Side-chain changes in a minibinder against a nucleotidyl transferase domain

The target, a polymerase nucleotidyl transferase domain-containing protein: MRKNLVDISLRLHKEKRKYFENYKIYCKRIKEIAESILGEVKVLVFGSVIKNKHQPTSDIDVLIISENLPQNFDERARIRTEIKSKIAPFSPFQIHLSTPEEFDNWYKNFLKDEYEEV

The starting binder, 73 residues long: MSREELIADMRRFFQDANAMLREYTGGRTPEQLARMSRREVERIARRQLRSDELRARMVARALLYFLRRYPGQ

Structure prediction before any mutation:
């Protein structure tokens, strides 16, 4: 049991590392996936990965901005899950969805300039 | 802005990010935050605004934004 848990933990840690080290490539894939679902999108990345200050338990936050988002919370949750599953369900990517109006009212002011555009 | 509208707006902003909200507010939901005093919520926000973590500062700025719009009771 101890051996199996250590082996599993090391494999999971190694798998997560590739996402942090290659997050720009994965974010471009996320943008492509989002485009297939929502049409034209703008994609931003934020969080500790930008400043190379991430921890093994960190998330990579990805904000997808689209005029075509449903207002319904459950429908947005399905879109987030679909994108996550298509890129990698066990990855550290955390998908956030926003309309341009929500971005202007909230994310723009709360993130300020601490993000990268994909 | 009514309490119900405040809760709805917080839910919209935090959507699937309830874990982020909880992490930086001591495990609280939008409903729980709306029942807290303005001073208590502001204290949480001021603490998180000093954090090195962007997520904490985002939550802090969002809380302060929603406090300004909440009429108080």
């Amino acid at each position: 049991m101890r051996k199996n848990l250590v082996d599993i933990s090391l494999r999971l840690h190694k798998e997560k590392r590739k996402y942090f080290e290659n997050y720009k490539i994965y974010c471009k894939r996320i943008k492509e996936i989002a485009e297939s679902i929502l049409g034209e999108v703008k994609v931003l990345v934020f969080g500790s990965v930008i400043k190379n200050k991430h921890q093994p338990t960190s998330d990579i936050d990805v904000l997808i901005i689209s005029e075509n988002l449903p207002q319904n919370f459950d429908e947005r949750a399905r879109i987030r899950t679909e994108i996550k599953s298509k890129i990698a369900p066990f990855s550290p990517f955390q998908i956030h969805l926003s309309t341009p109006e929500e971005f202007d009212n909230w994310y723009k002011n709360f993130l300020k300039d601490e993000y990268e555009e994909v | 802005m009514s309490r119900e509208e405040l809760i709805a707006d917080m839910r919209r902003f935090f959507q699937d990010a309830n874990a982020m909200l909880r992490e930086y507010t001591g495990g609280r939901t939008p409903e729980q935050l709306a029942r807290m005093s303005r001073r208590e919520v502001e204290r949480i926000a001021r603490r998180q605004l000093r954090s090195d973590e962007l997520r904490a500062r985002m939550v802090a700025r969002a809380l302060l934004y929603f406090l300004r719009r909440y009429p108080g009771q």

The site centred on the target's helical Trp106, Tyr107, Phe110 and Leu111, with Phe46 on a nearby strand. Asp59, Asp61 and Glu114 offered negative charge, while Phe73 and Arg80 lay on another helix. The binder met this surface with its first and fifth helices and the loop after the first.

All structures and outcomes here were computed, and no binding was measured at the bench. Each variant was compared with the reference, the best design up to that point. The changed residues always belong to the binder.

The first variant changed arginine 57 to alanine and arginine 61 to glutamine. In the fifth helix, Arg57 had paired with the target's Glu114, while Arg61 lay against its Phe110 and Lys112 and hydrogen-bonded to the Phe110 backbone. It scored far below the reference, with no reliable placement on the target. The lost salt bridge and the shorter reach at 61 could both have mattered.

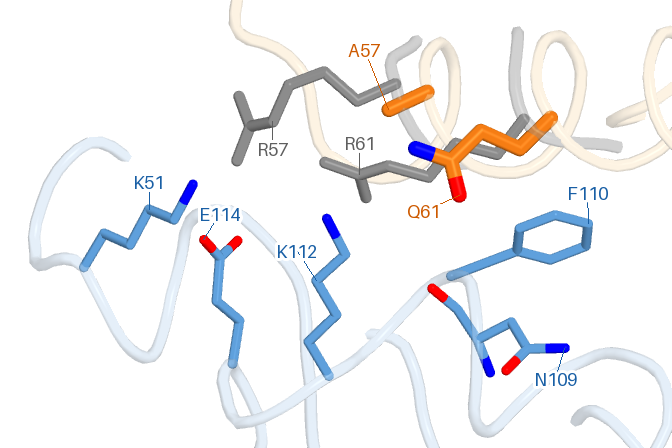
Binder changes Arg57 to Ala and Arg61 to Gln near target Phe110, Lys112 and Glu114, with old side chains gray, new ones orange and target residues blue. Here and below, any dashes link polar atoms that lie close in one sampled model; the text counts only contacts that most of the models share.

Next came methionine 58 to glutamate with phenylalanine 66 to leucine. Met58 had nestled among the target's Phe46, Tyr107, Phe110 and Leu111, whereas Phe66 only grazed its Trp106. The pair scored far below the reference, and the binding mode became uncertain. Burying a carboxylate among hydrophobic groups is the likelier cause, although Phe66 may have contributed.

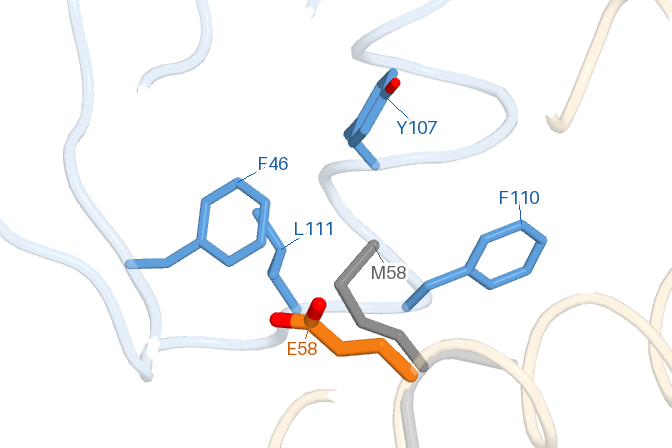
Binder Met58 to Glu, overlaid on the reference pose, with target Phe46, Tyr107, Phe110 and Leu111.

Alanine 17 to proline was combined with tyrosine 65 to glutamine. Ala17, in the loop, had brushed the target's His96, and Tyr65, in the fifth helix, had rested on its Trp106 and Phe110. This scored far below the reference and gave no trustworthy complex. Glutamine offers little of a ring's packing surface, and proline may also have distorted the loop.

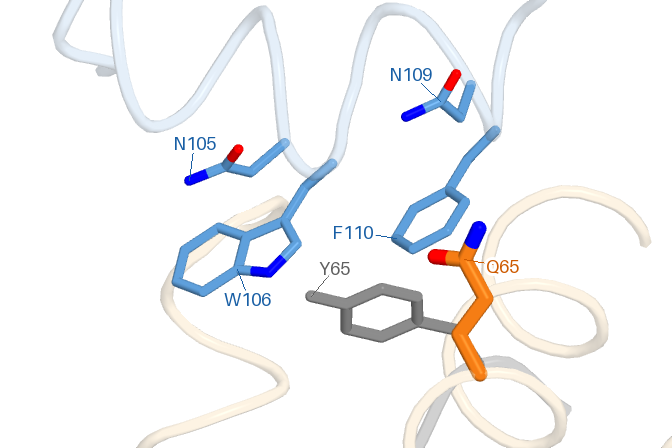
Binder Tyr65 to Gln, overlaid on the reference pose, beside target Trp106 and Phe110.

Arginine 55, which bridged from the fifth helix to the target's Asp59 and Asp61, was changed to asparagine. On its own, this change scored far below the reference. No dependable pose emerged, probably because a short, neutral amide cannot replace a long cation between carboxylates.

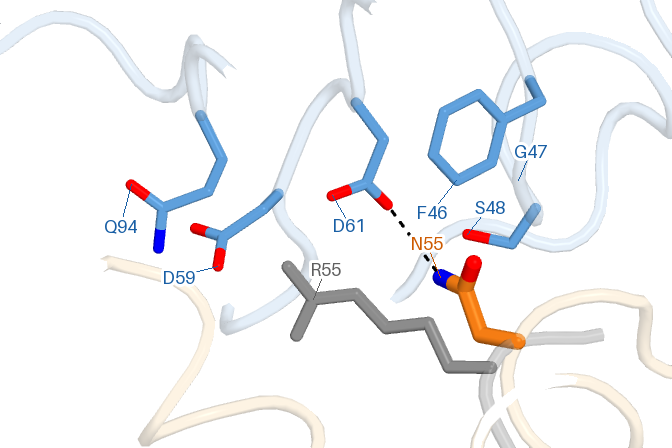
Binder Arg55 to Asn near target Asp59 and Asp61.

Another variant changed arginine 55 to methionine and glutamine 15 to glutamate. Arg55 held those same aspartates, and Gln15, in the first helix, leaned on the target's Phe73. The result scored far below the reference, again without a settled pose. Methionine keeps much of arginine's length, which suggests that the charged tip mattered, though the new acid at 15 confounds the comparison.

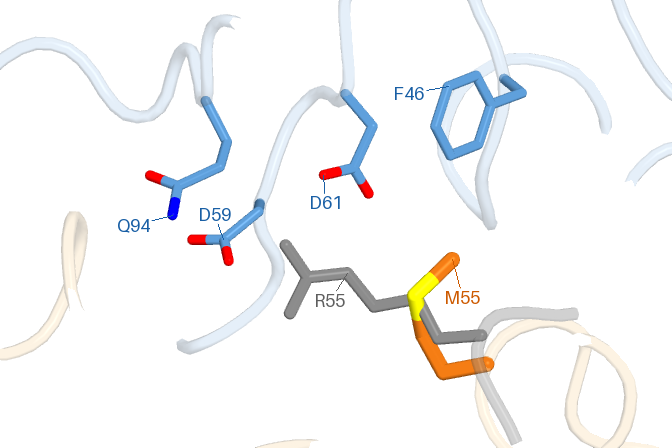
Binder Arg55 to Met near target Phe46, Asp59 and Asp61.

Leucine 54 to glutamate came with phenylalanine 66 to leucine. Leu54, early in the fifth helix, had touched the target's Phe46, Leu111 and Glu114, while Phe66 just reached its Trp106. Together they scored far below the reference, and the binder could not be placed with confidence. An acid at 54 would plausibly be repelled by target Glu114, but the change at 66 may share the blame.

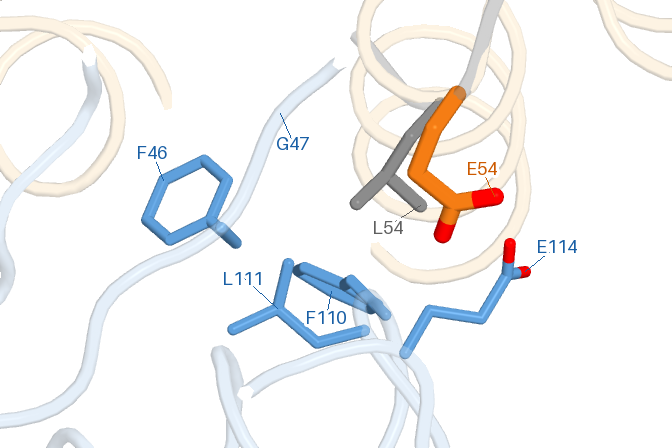
Binder Leu54 to Glu, overlaid on the reference pose, with target Phe46, Leu111 and Glu114.

Methionine 58 to glutamine and alanine 62 to valine altered residues a helical turn apart. Met58 filled the target's hydrophobic patch, and Ala62 sat against its Phe110. The variant scored far below the reference, with its docking unresolved. A polar amide probably suited the patch poorly, and valine may have crowded the ring.

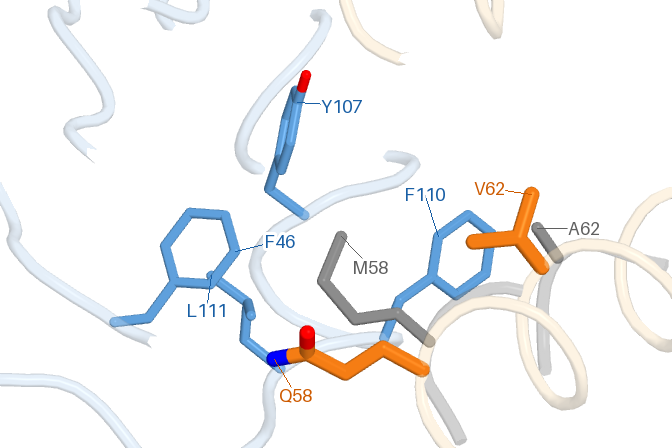
Binder Met58 to Gln and Ala62 to Val, overlaid on the reference pose, with target Phe46, Tyr107, Phe110 and Leu111.

Arginine 61 to isoleucine changed only the residue that lay along the target's Phe110 and Lys112 and bonded to the Phe110 backbone. It scored far below the reference and yielded no convincing pose. Isoleucine's side chain cannot donate that hydrogen bond, so hydrophobic contact alone was apparently insufficient.

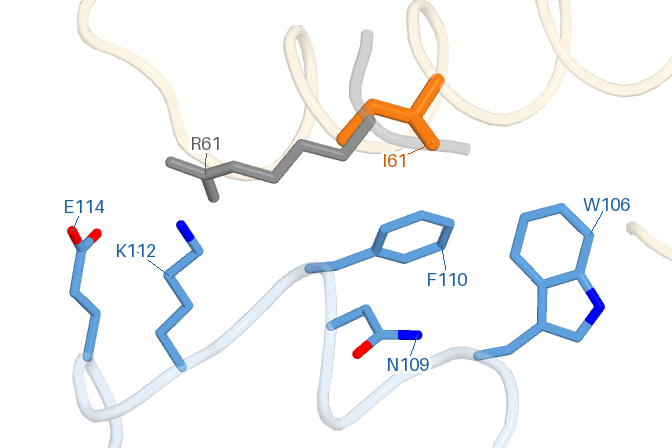
Binder Arg61 to Ile beside target Phe110, Lys112 and Glu114.

Glutamine 15 to tyrosine was paired with arginine 57 to glutamine. Gln15 had contacted the target's Phe73, and Arg57 its Glu114, close to the like-charged Lys51. This variant scored below the reference. Tyr15 reached target Arg80 as well as Phe73, but Gln57 only skimmed Glu114, and binder Leu54 lost touch with target Leu111. The missing salt bridge may have outweighed the added packing.

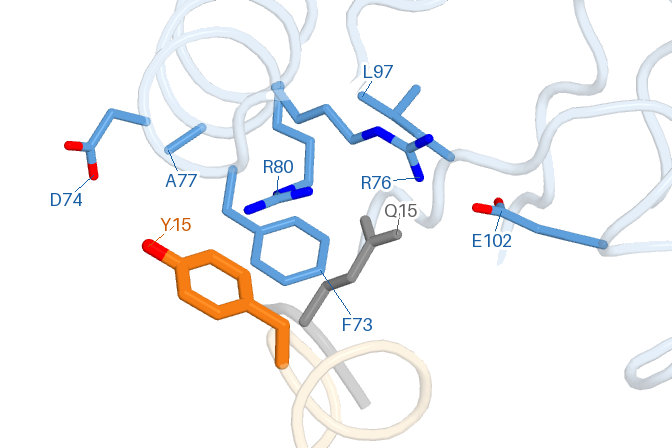
Binder Gln15 to Tyr with target Phe73 and Arg80.

Phenylalanine 13 to asparagine and leucine 54 to asparagine came next. From the first helix, Phe13 had pressed against the target's Trp106, Tyr107 and Phe110, while Leu54 met its Phe46, Leu111 and Glu114. The design scored far below the reference and had no well-defined pose. Losing the ring from that aromatic cluster was probably costly, but its effect cannot be separated from the change at 54.

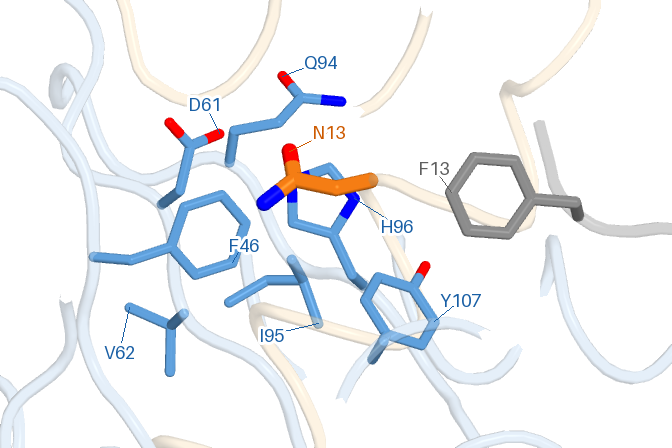
Binder Phe13 to Asn, overlaid on the reference pose, near target Phe46, His96 and Tyr107.

Aspartate 9 to glutamate accompanied leucine 54 to proline. Asp9, in the first helix, had hardly reached the target's Trp106, and Leu54 lay on its Phe46, Leu111 and Glu114. This scored above the reference and replaced it, so both changes were carried forward. Glu9 still only brushed Trp106, while Pro54 settled against the target's Gly47 and Ser48, and binder Arg57 was no longer close to target Lys51. Proline is often comfortable near the start of a helix and may have fitted this loop snugly, although neither change was tested alone.

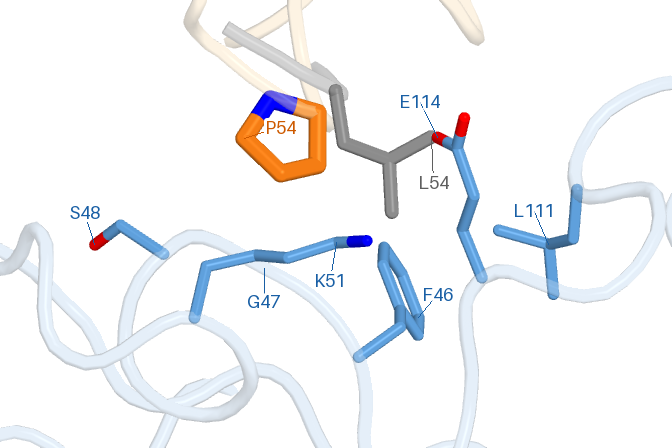
Binder Leu54 to Pro with target Phe46, Gly47, Ser48 and Leu111.

Asparagine 18, at the start of the second helix and without lasting contact with the target, was changed to proline. The variant scored above the reference and took its place. Pro18 made no persistent contact either, and binder Arg57 was back near target Lys51, so the contacts do not explain the gain. Proline may have stiffened the junction of loop and helix.

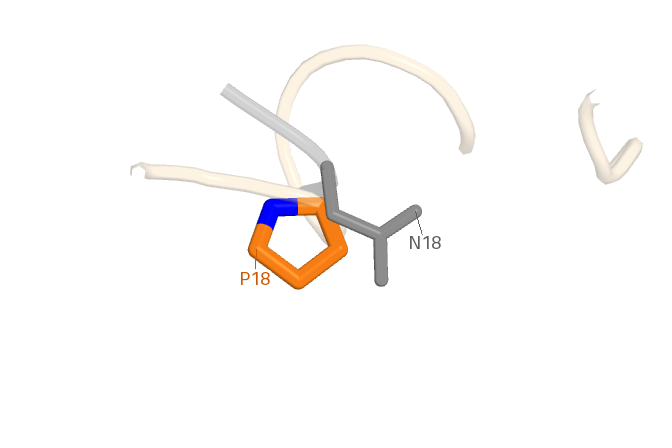
Binder Asn18 to Pro, with no target residue close enough to draw.

Arginine 61 was then changed to glutamate. In the current reference, Arg61 kept its contacts with the target's Phe110 and Lys112 and also formed a salt bridge to Glu114. The charge reversal scored far below the reference, leaving the pose in doubt. Like isoleucine, glutamate lacks a side-chain donor for the backbone, and it would probably repel Glu114 too.

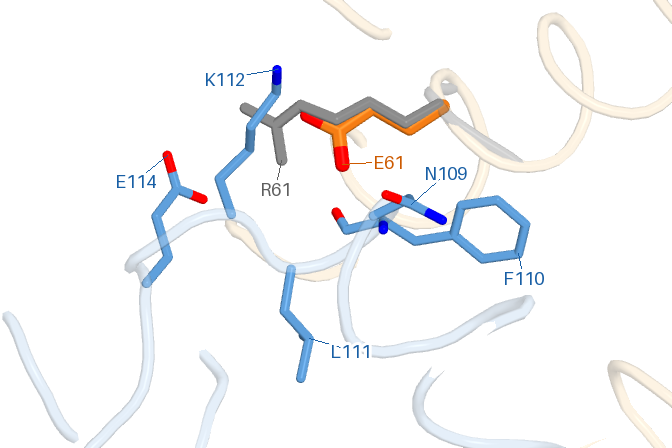
Binder Arg61 to Glu, overlaid on the reference pose, with target Phe110, Lys112 and Glu114.

Alanine 17 to leucine was made with proline 71 to lysine. Ala17 by now rested on the target's Gln94, while Pro71, near the binder's C-terminus, had no regular partner. Scoring above the reference, this variant became the new one, with both changes kept. Leu17 reached the target's His96 and Tyr107, and Lys71 stayed clear of the interface. Binder Arg12 left target Phe73, and binder Asp16 gave up its contacts with target Gln94 and His96. Extending the hydrophobic contact is the likelier source of the gain, though an indirect effect of Lys71 remains possible.

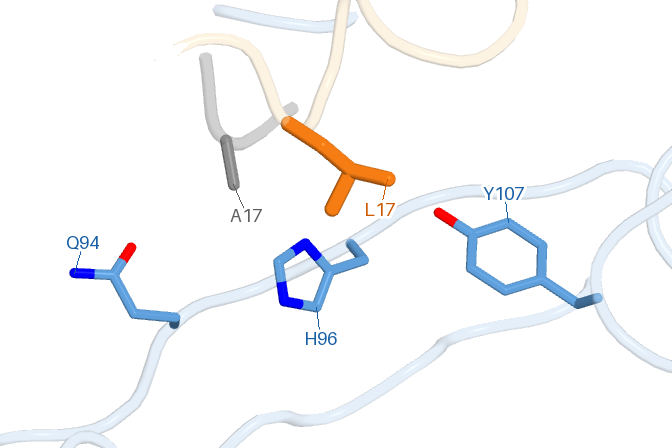
Binder Ala17 to Leu with target Gln94, His96 and Tyr107.

Aspartate 52, a loop residue with no sustained target contact, was changed to arginine. It scored about level with the reference, which was retained. Arg52 found no stable partner, suggesting that charge mattered little here.

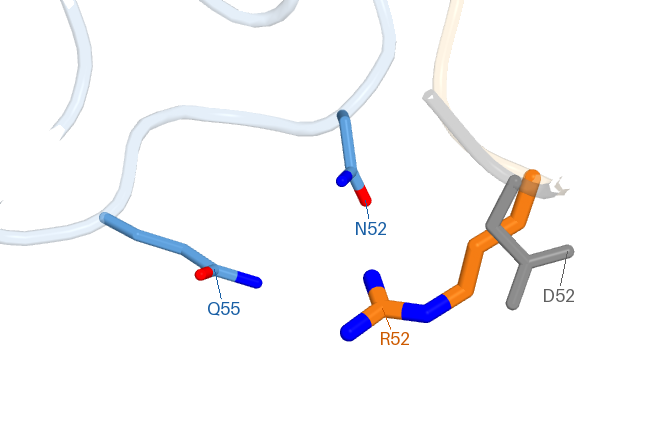
Binder Asp52 to Arg near target Asn52 and Gln55.

Arginine 12 to valine was combined with arginine 55 to leucine. Arg12, in the first helix, had lain on the target's Trp106, and Arg55 paired with its Asp59 and Asp61. The combination scored far below the reference. Val12 touched the target's Phe73 and Trp106, and Leu55 its Phe46 and Gly47, but the salt bridges from 55 were gone and binder Met58 lost target Tyr107. As with the earlier changes at 55, leaving the aspartates unpaired was the probable cost.

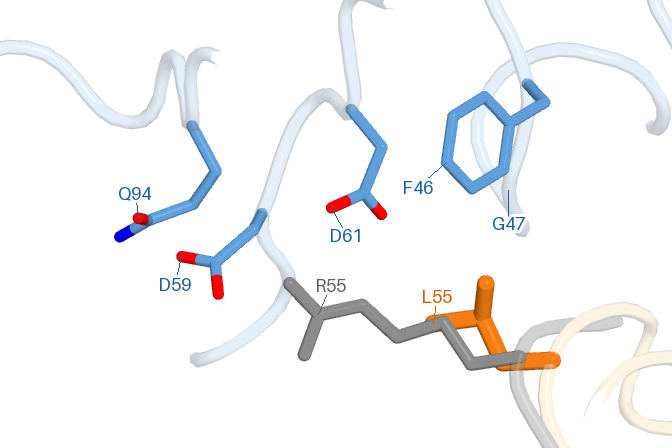
Binder Arg55 to Leu with target Phe46, Gly47, Asp59 and Asp61.

Glutamate 9 to glutamine came with tyrosine 65 to asparagine. Glu9 now lay against the target's Trp106 and hydrogen-bonded to it, while Tyr65 covered Trp106 and Phe110. This scored far below the reference, and no credible pose remained. Both variants with an amide at 65 fared badly, which points to the ring, although each carried a second change.

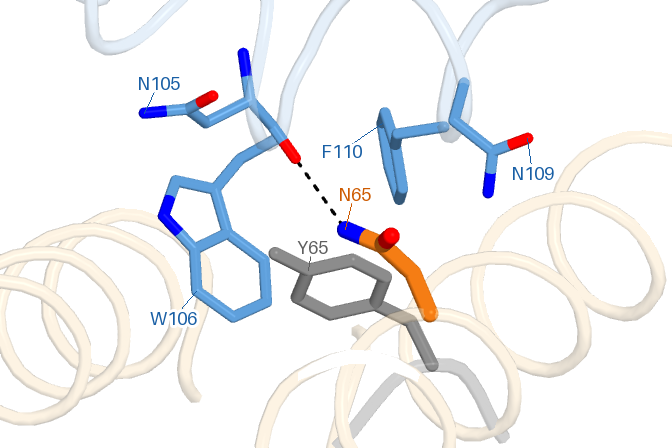
Binder Tyr65 to Asn beside target Trp106 and Phe110.

Proline 54 to valine was joined by phenylalanine 66 to methionine. Pro54 sat on the target's Gly47 and Ser48, and Phe66 lightly touched its Trp106. The variant scored far below the reference. Val54 met the target's Gly47 and Glu114, Met66 had no consistent target contact, and binder Arg61 came close to the like-charged target Lys112. These modest shifts hardly explain the drop. Proline's rigidity may have mattered, or Phe66 may have supported the binder's own fold.

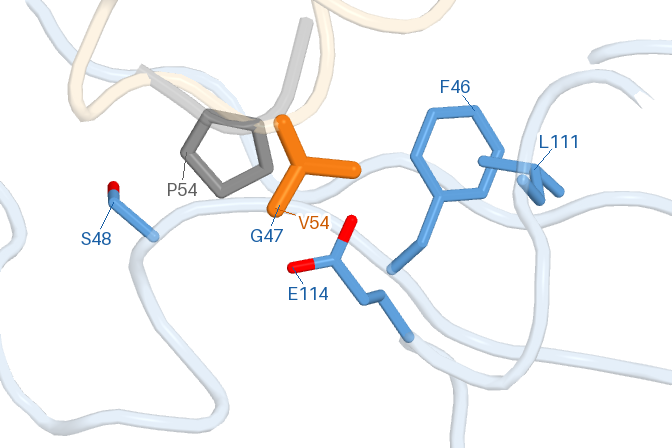
Binder Pro54 to Val with target Gly47, Ser48 and Glu114.

Proline 54 to serine was paired with methionine 58 to valine. Pro54 had contacted the target's Gly47 and Ser48, and Met58 its Phe46, Tyr107, Phe110 and Leu111. The pair scored far below the reference. Ser54 hydrogen-bonded to the target's Gly47 backbone, and binder Asp16 gained a backbone hydrogen bond with target His96, but Val58 reached only Phe110. The new bonds apparently could not make up for an underfilled patch, the loss of proline, or both.

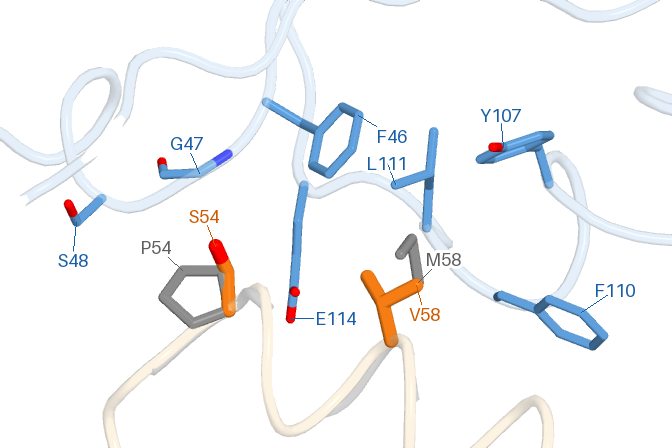
Binder Pro54 to Ser and Met58 to Val with target Phe46, Gly47, Tyr107, Phe110 and Leu111.

The best design overall carried Glu9, Leu17, Pro18, Pro54 and Lys71. It scored far above the starting binder, and its interface was predicted with confidence.

Its sequence: MSREELIAEMRRFFQDLPAMLREYTGGRTPEQLARMSRREVERIARRQLRSDEPRARMVARALLYFLRRYKGQ

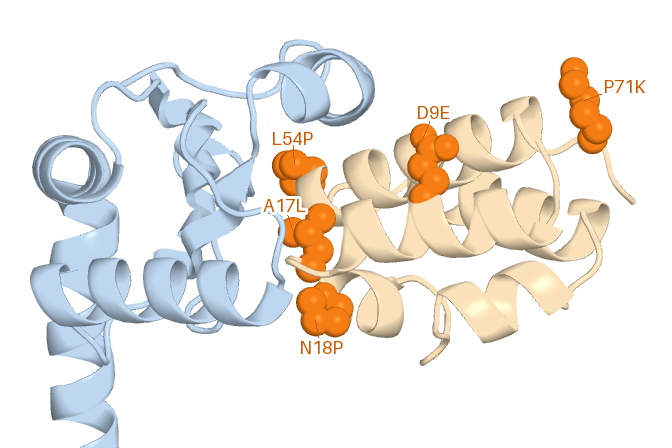
The final complex, with the target pale blue, the binder pale orange and side chains that differ from the start as orange spheres.

For this target, the predictions favor a hydrophobic centre flanked by arginines. In the binder, that means a long nonpolar side chain at 58, aromatic rings at 13 and 65 against the target's Trp106 and Phe110, a small residue at 62, and leucine at 17 reaching the target's His96 and Tyr107. These preferences come from paired changes, so each is tentative. The firmest evidence is for binder Arg55 facing target Asp59 and Asp61, and binder Arg61 at the target's Phe110 backbone and Glu114. Binder Arg57 probably helps at Glu114 too, and the best design also kept Glu9 on target Trp106 and Asp16 paired with target Arg80.

The predictions also favor proline at binder position 18 and probably at 54, against the target's Gly47 and Ser48. They argue against neutralizing or reversing the arginines at 55 and 61, putting polar or short side chains at 58, or trading the interface rings for amides. Binder Phe66 is best left alone despite its marginal contact, since every variant that changed it scored far below its reference.